User: The target is a winged helix-turn-helix transcriptional regulator from Pelagibius.

Target sequence: MIENEIFRALGDPTRRTIFEKLAAGGMNASALRDGMEISQPAMSQHLSVLRNARLVREERQGRFVNYEVDPQGLALIARWLAKYRAYWPARIDALKIMLKDMDQ

Starting minibinder: SEEKQIKFILKYRGPFFKLLYAAIDLADFLEEYGIELLDPEKPLTAEALRKVMKEAKKEGKKEELKELAEEVVEAYEEMEEAIEEEEEEEQ

A model of the two together, with the target as the first chain:
């Protein structure tokens, strides 16, 4: 599944934080690191993983590079969710049965 | 429409991302037991989960499985509530 790259990219808590910051608004890498205890090389590597998964994209503004959420990645996630939504009720029911069994 | 779906995701990104992340985390756990949670064409049955629960209990991982499953159920219900509220406002 093409979505596997997206799922792998968002399996890391740090990349989830980066993606959610960018979903709230585009910003450069320096602004993105504010409040995060990661090095500049680590941030660069995380952004590369997210970019390769089509979750974020670069927008050059003169000498600065801004990052923003990539509509392509969002479209892929949306299509997966719509497809999976046809099957979610049955999966949720199975999980609830398991959870009920665990409480006994 | 794809544009409507993207707009919805951005508007309700909290519930949506909560479900996505919970599903990814549970899928990673279940992969060790041969279950592909994120593949919509592969069914998930209560019987298969019962087998996973028994194996997880032997490995001391029953509470981890419980917490992961609870997060998915909770996130799903929150997202469905958000969808229902959006549909009601459009009428």
């Amino acid at each position: 599944m093409i979505e596997n790259e997206i799922f792998r990219a968002l399996g890391d808590p740090t990349r989830r934080t980066i993606f959610e910051k960018l979903a709230a608004g585009g910003m450069n890498a320096s602004a993105l690191r504010d409040g995060m205890e990661i090095s500049q090389p680590a941030m660069s590597q995380h952004l590369s993983v997210l970019r390769n998964a089509r979750l974020v994209r670069e927008e050059r503004q003169g000498r600065f590079v801004n990052y923003e959420v990539d509509p392509q990645g969002l479209a892929l996630i949306a299509r997966w969710l719509a497809k999976y939504r046809a099957y979610w009720p049955a999966r949720i029911d199975a999980l609830k049965i398991m959870l009920k069994d665990m409480d006994q | 429409s794809e544009e409507k779906q993207i707009k919805f995701i951005l508007k309700y990104r909290g519930p949506f991302f909560k479900l996505l992340y919970a599903a990814i985390d549970l899928a990673d756990f279940l992969e060790e037991y041969g279950i592909e949670l994120l593949d919509p064409e592969k069914p998930l049955t209560a019987e298969a989960l019962r087998k996973v629960m028994k194996e997880a209990k032997k490995e001391g991982k029953k509470e981890e499985l419980k917490e992961l499953a609870e997060e998915v159920v909770e996130a799903y219900e929150e997202m469905e509530e958000a969808i229902e509220e959006e549909e009601e406002e459009e009428q």

All structures and effects on binding here are a prediction model's best guesses, not measurements.

The binder's Met79, in helix 3, rests against the target's Leu81. Is M79Y likely to hurt the interaction?

Expert: No, it is predicted to help, so M79Y enters the parent sequence. Tyr79 only grazes the target's Leu81, and the binder's Leu44 loses contact with target Leu95, so the contacts don't explain the gain.

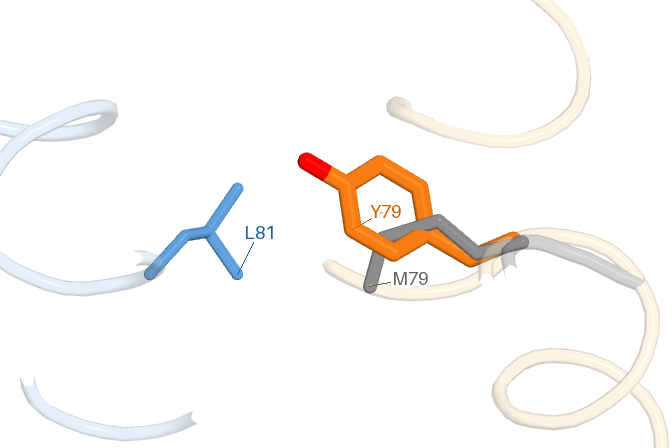
M79Y beside target Leu81, with the old side chain in gray, the new one in orange and the target in blue. Dashes in these pictures mark polar contacts in a single prediction; some don't hold up in repeat predictions, and the text doesn't count them.

User: Binder Ala46, in helix 2, touches target Ile97. Should A46G be avoided?

Expert: Not necessarily; it is predicted to be neutral, and the parent sequence stays. Gly46 has no stable contact with the target, and two hydrogen bonds disappear elsewhere. The alanine's methyl group apparently contributes little.

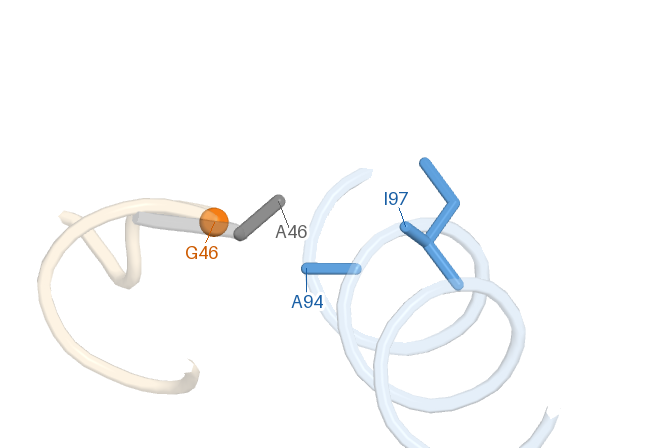
A46G with target Ala94 and Ile97.

User: In helix 1, binder Leu19 touches target Trp88, while binder Tyr21 lies against target Leu10, Arg16 and Glu20 and hydrogen-bonds to that glutamate. Does the L19F+Y21F mutant lose affinity?

Expert: No, it gains predicted affinity, and both edits join the parent sequence. The binder's Phe19 reaches target Leu81 as well as Trp88, and its Phe21 keeps all three neighbors without the hydrogen bond. Among other shifts, binder Leu37 now meets target Trp88, and binder Tyr79 settles against target Leu81. Fuller packing around these two hydrophobic target residues may explain the gain, though neither edit can be credited alone.

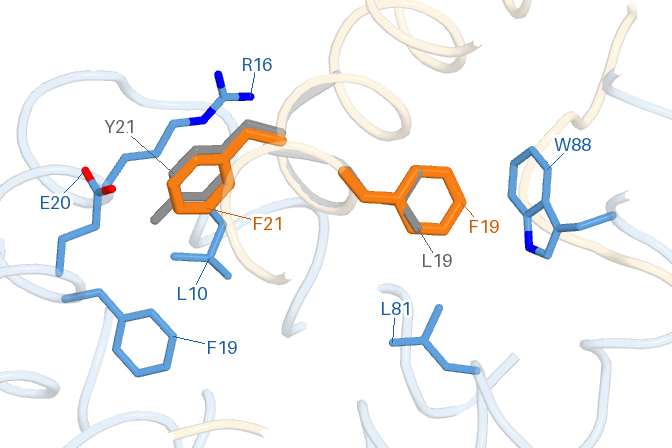
L19F+Y21F with the target's Leu10, Arg16, Phe19, Glu20, Leu81 and Trp88.

User: Back at binder Ala46, next to target Ile97, what is the expected effect of A46V?

Expert: Essentially none is expected, so it isn't kept. Valine touches target Ala94 as well as Ile97. With glycine and valine both neutral, this position seems indifferent to small changes in size.

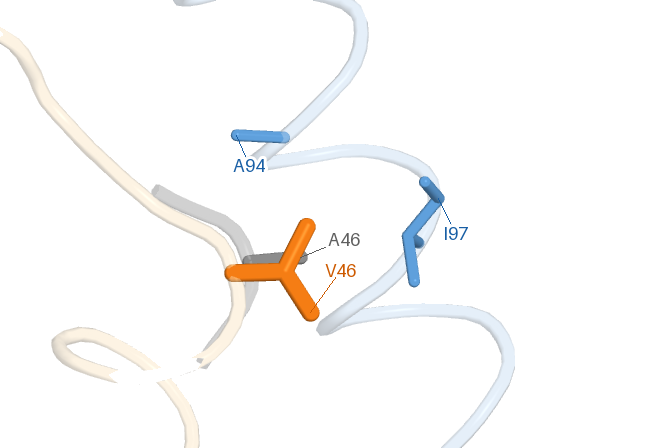
A46V with target Ala94 and Ile97.

User: Binder Asp28, in helix 1, has no lasting contact with the target. Is D28R likely to hurt?

Expert: No, the modelled interaction stays about the same, and Asp28 remains. The longer arginine reaches target Gly11 and hydrogen-bonds to its backbone. That bond may only repay the cost of displacing water and immobilizing a flexible side chain.

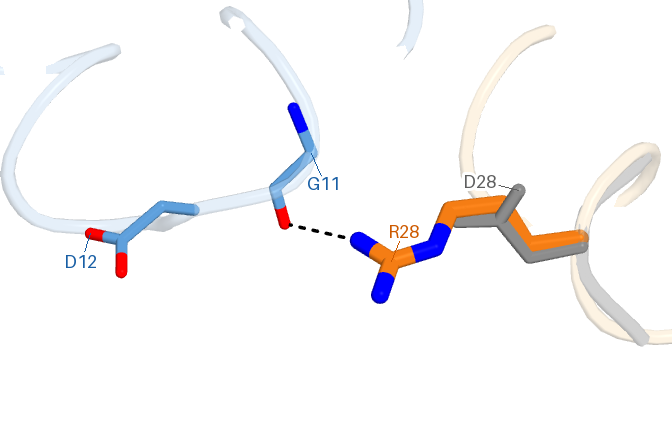
D28R with target Gly11 and Asp12.

User: Binder Arg50, in helix 2, forms a salt bridge with target Asp101. Should I avoid R50K?

Expert: Not necessarily; the prediction is neutral, and the parent sequence is unchanged. Lysine keeps the positive charge but only brushes target Asp101, which suggests that a firm salt bridge here is dispensable.

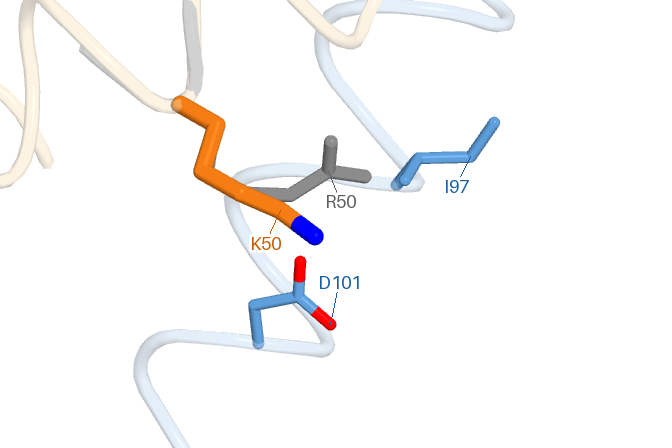
R50K with target Ile97 and Asp101.

User: In the same helix, binder Met53 lies against target Met98 and Met102, and binder Ala46 against target Ile97. Does the A46V+M53R mutant lose affinity?

Expert: No, predicted affinity is preserved, though neither edit is adopted. Valine again adds target Ala94, while arginine keeps target Met102 and loses Met98. A backbone hydrogen bond from binder Leu37 to target Arg91 also goes. Arginine's hydrocarbon stem may partly stand in for methionine.

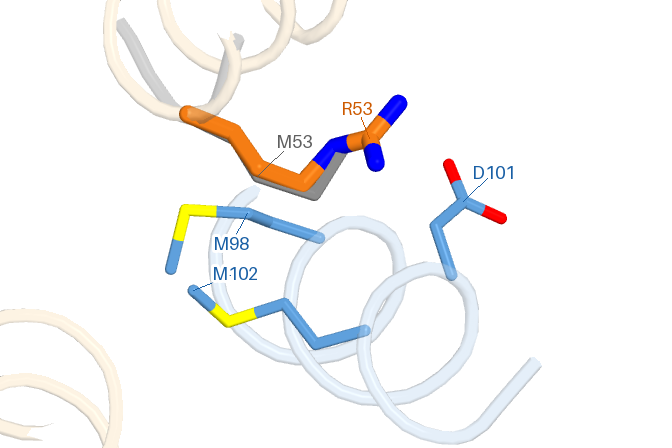
M53R with target Met98, Asp101 and Met102.

User: In helix 3, binder Lys66 touches target Leu99 and Met102 and forms a salt bridge with Asp103. Binder Ile83 leans on target Arg85. What should I expect from K66R+I83V?

Expert: Binding is expected to stay much the same, so the parent sequence stands. Both new residues keep their predecessors' contacts, as is plausible for a swap between long cations and another between branched hydrophobic side chains. Contacts gained in the binder's helix 1 and loop bring no evident benefit.

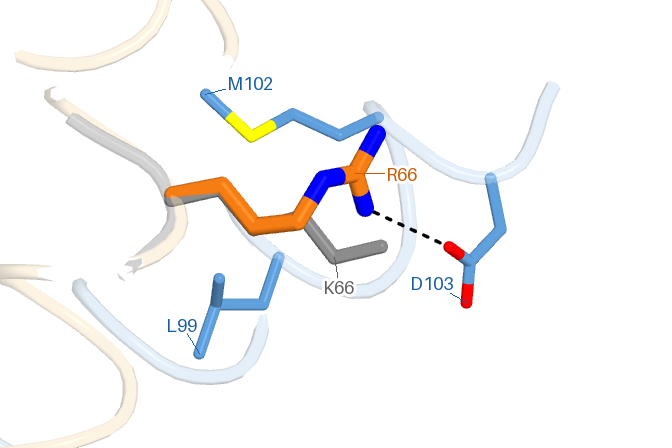
K66R with target Leu99, Met102 and Asp103.

User: Binder Phe17, in helix 1, sits against the target's Phe19, Glu20 and Ala23. Is F17Y likely to hurt?

Expert: Yes, it is predicted to weaken binding, and Phe17 stays. Tyrosine keeps the same neighbors, but binder Arg13, a helical turn away, loses target Ala23 and Ala24. The added hydroxyl may be hard to accommodate, nudging this stretch of helix or its side chains out of place.

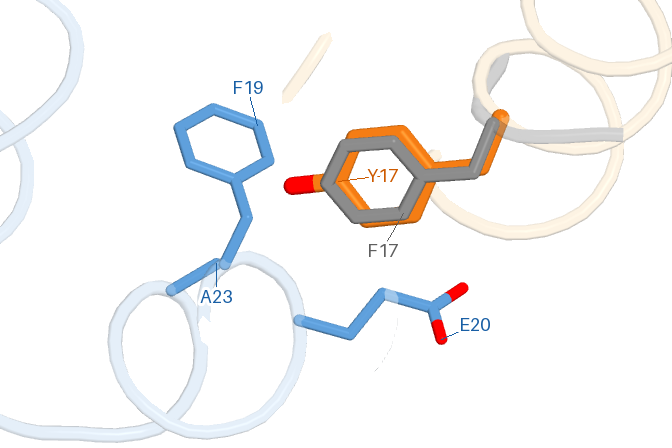
F17Y with the target's Phe19, Glu20 and Ala23.

User: Binder Arg13 touches target Ala23 and Ala24, and binder Met53 touches target Met98 and Met102. Should R13P+M53R be avoided?

Expert: Yes, predicted binding drops, and the mutant is set aside. Proline makes no stable target contact, and the new arginine holds only target Met102. Binder Ile6 also loses target Pro71, and binder Arg50 loses its salt bridge. Since M53R is tolerated alongside A46V, R13P is the likelier cause: proline removes a contacting side chain and tends to distort helices.

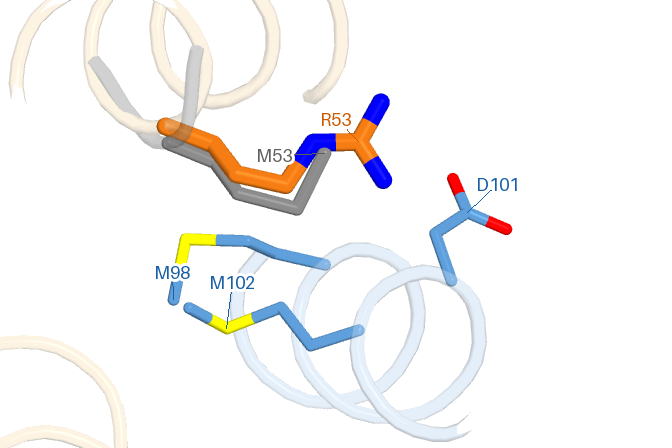
The M53R edit of R13P+M53R, with target Met98, Asp101 and Met102.

User: Binder Leu37, in the loop, touches target Trp88 and has a backbone hydrogen bond with Arg91. Binder Ile83 rests on target Arg85. Does L37Q+I83D lose affinity?

Expert: Yes, computed affinity falls, so neither edit is kept. Glutamine retains the backbone bond but loses target Trp88, while aspartate forms a salt bridge with target Arg85. The new charge pair probably fails to make up for lost hydrophobic packing, though either edit could be responsible.

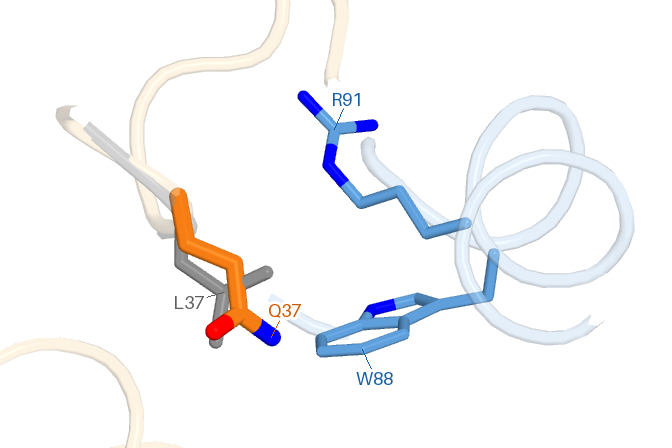
L37Q with target Trp88 and Arg91.

User: What is the expected effect of I83Q alone, at that same contact with target Arg85?

Expert: No real change is expected, and binder Ile83 stays. Glutamine hardly reaches target Arg85, so this packing seems to matter little. That points toward L37Q in the previous mutant, although aspartate's charge and poor fit in helices could carry their own cost.

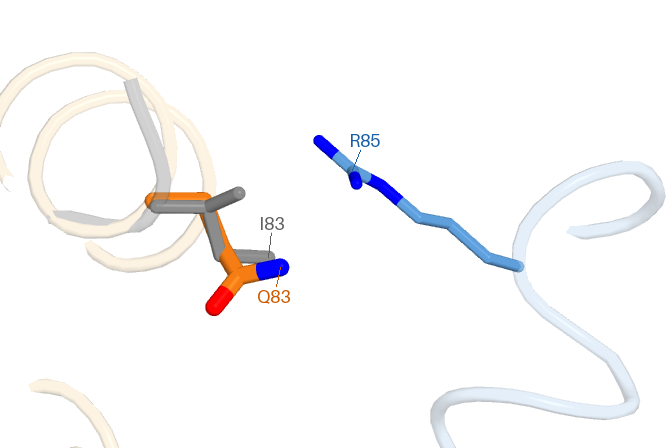
I83Q with target Arg85.

User: Binder Glu70, in helix 3, lies against target Leu99. Is E70M likely to hurt?

Expert: No, the predicted interaction is about the same, and the edit isn't carried forward. Methionine touches the same leucine and adds no partner. Glutamate's methylene groups may already supply what packing this spot offers.

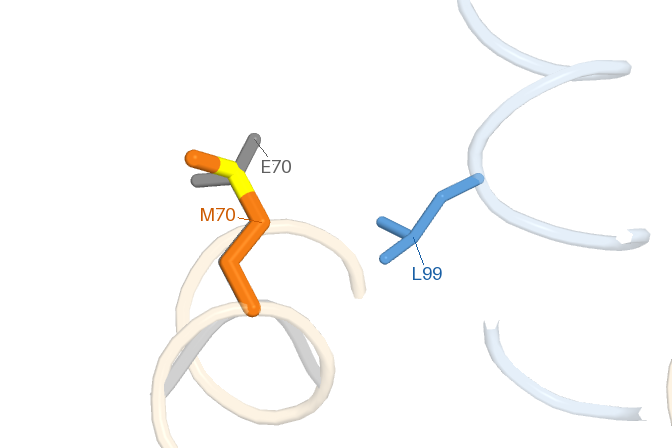
E70M with target Leu99.

User: Binder Lys62, also in helix 3, touches target Met102. Is K62W one to avoid?

Expert: Not necessarily; it is modelled as neutral, and Lys62 remains. Tryptophan still meets target Met102. Elsewhere the binder gains a contact with target Ala94 but gives up contacts with Ile97, Leu99 and Asp101, so the bulky ring seems to rearrange the packing without improving it.

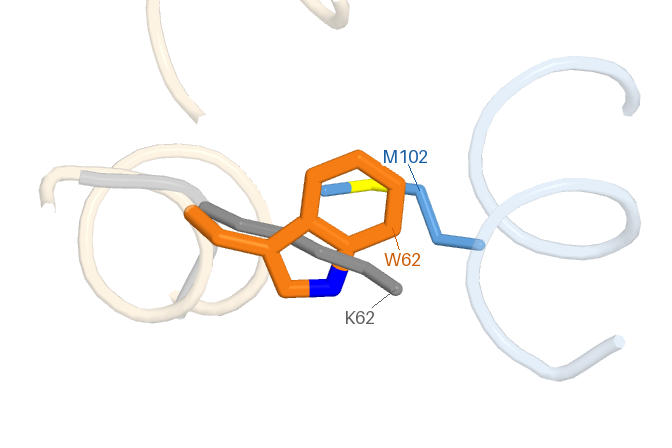
K62W with target Met102.

User: Binder Ile24, in helix 1, touches target Phe7, and binder Pro40, in the loop, lies against target Tyr84 and Tyr87. Does I24T+P40A lose affinity?

Expert: Yes, the predicted loss is large, and the mutant is dropped. Threonine only skims target Phe7 and Arg16. Alanine keeps both tyrosines, but binder Leu38 loses its backbone hydrogen bond with target Trp80. A smaller, polar residue probably suits the phenylalanine poorly, and removing proline may loosen the loop. The two effects can't be separated here.

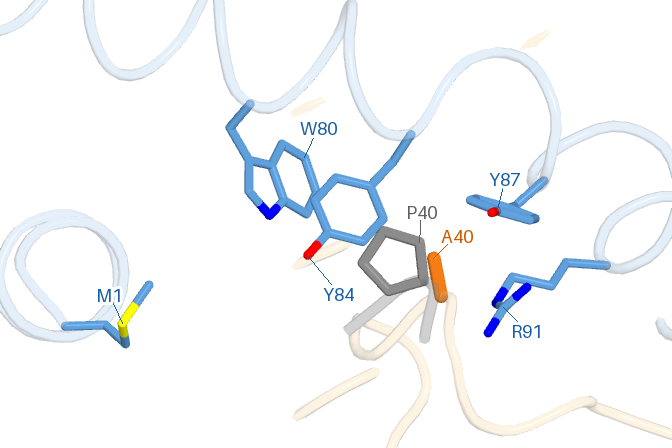
P40A with target Met1, Trp80, Tyr84, Tyr87 and Arg91.

User: Binder Phe16, in helix 1, presses against target Ile77 and Leu81. What is F16V expected to do?

Expert: It is expected to enhance binding, and it joins the parent sequence. Valine makes only faint contact with target Leu81, but binder Ile9 now reaches target Ile77, binder Leu20 reaches target Trp80, and binder Ile6 reaches target Ala75. The smaller side chain may let helix 1 seat better, outweighing the backbone hydrogen bonds that binder Leu37 and Asp39 lose with target Arg91.

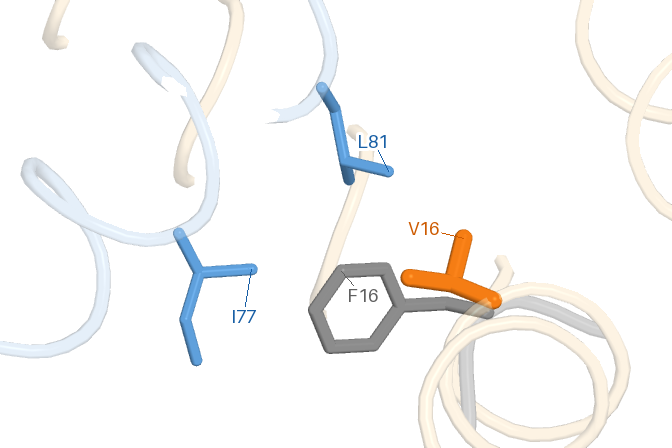
F16V with target Ile77 and Leu81.

User: Which design comes out best overall?

Expert: The one carrying F16V+L19F+Y21F+M79Y. It is predicted to bind far better than the starting design, and its interface is modelled with confidence.

Its sequence: SEEKQIKFILKYRGPVFKFLFAAIDLADFLEEYGIELLDPEKPLTAEALRKVMKEAKKEGKKEELKELAEEVVEAYEEYEEAIEEEEEEEQ

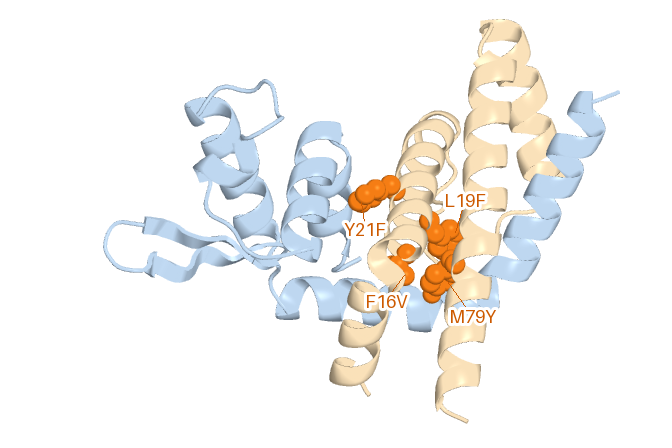
The final complex, with the target in pale blue, the binder in pale orange and the side chains of F16V+L19F+Y21F+M79Y as orange spheres.

User: What does this target want from a binder?

Expert: The predictions favor well-fitted hydrophobic packing around the target's Ile77, Trp80, Leu81 and Trp88. On the binder, that means the smaller valine at 16, tyrosine at 79, and phenylalanine at 19, introduced together with Phe21, which faces target Leu10, Arg16 and Glu20. They also favor keeping binder Arg13 and Phe17 against target Ala23, binder Ile24 against target Phe7, and the binder loop's Leu37 and Pro40 against the target's aromatic residues. Of those five, only Phe17 is changed on its own.

Binder helices 2 and 3 cover the target's Leu95, Met98, Leu99 and Met102 with nonpolar residues such as Leu49, Leu65 and Val73, which no mutant tests. Binder positions 28, 46, 50, 53, 62, 66, 70 and 83 each accept a substitution without predicted gain, so an extra contact or a bigger side chain is not enough. The predictions argue against a hydroxyl on the ring at 17 and, from paired edits, against proline at 13, polar residues at 24 or 37, and giving up the proline at 40.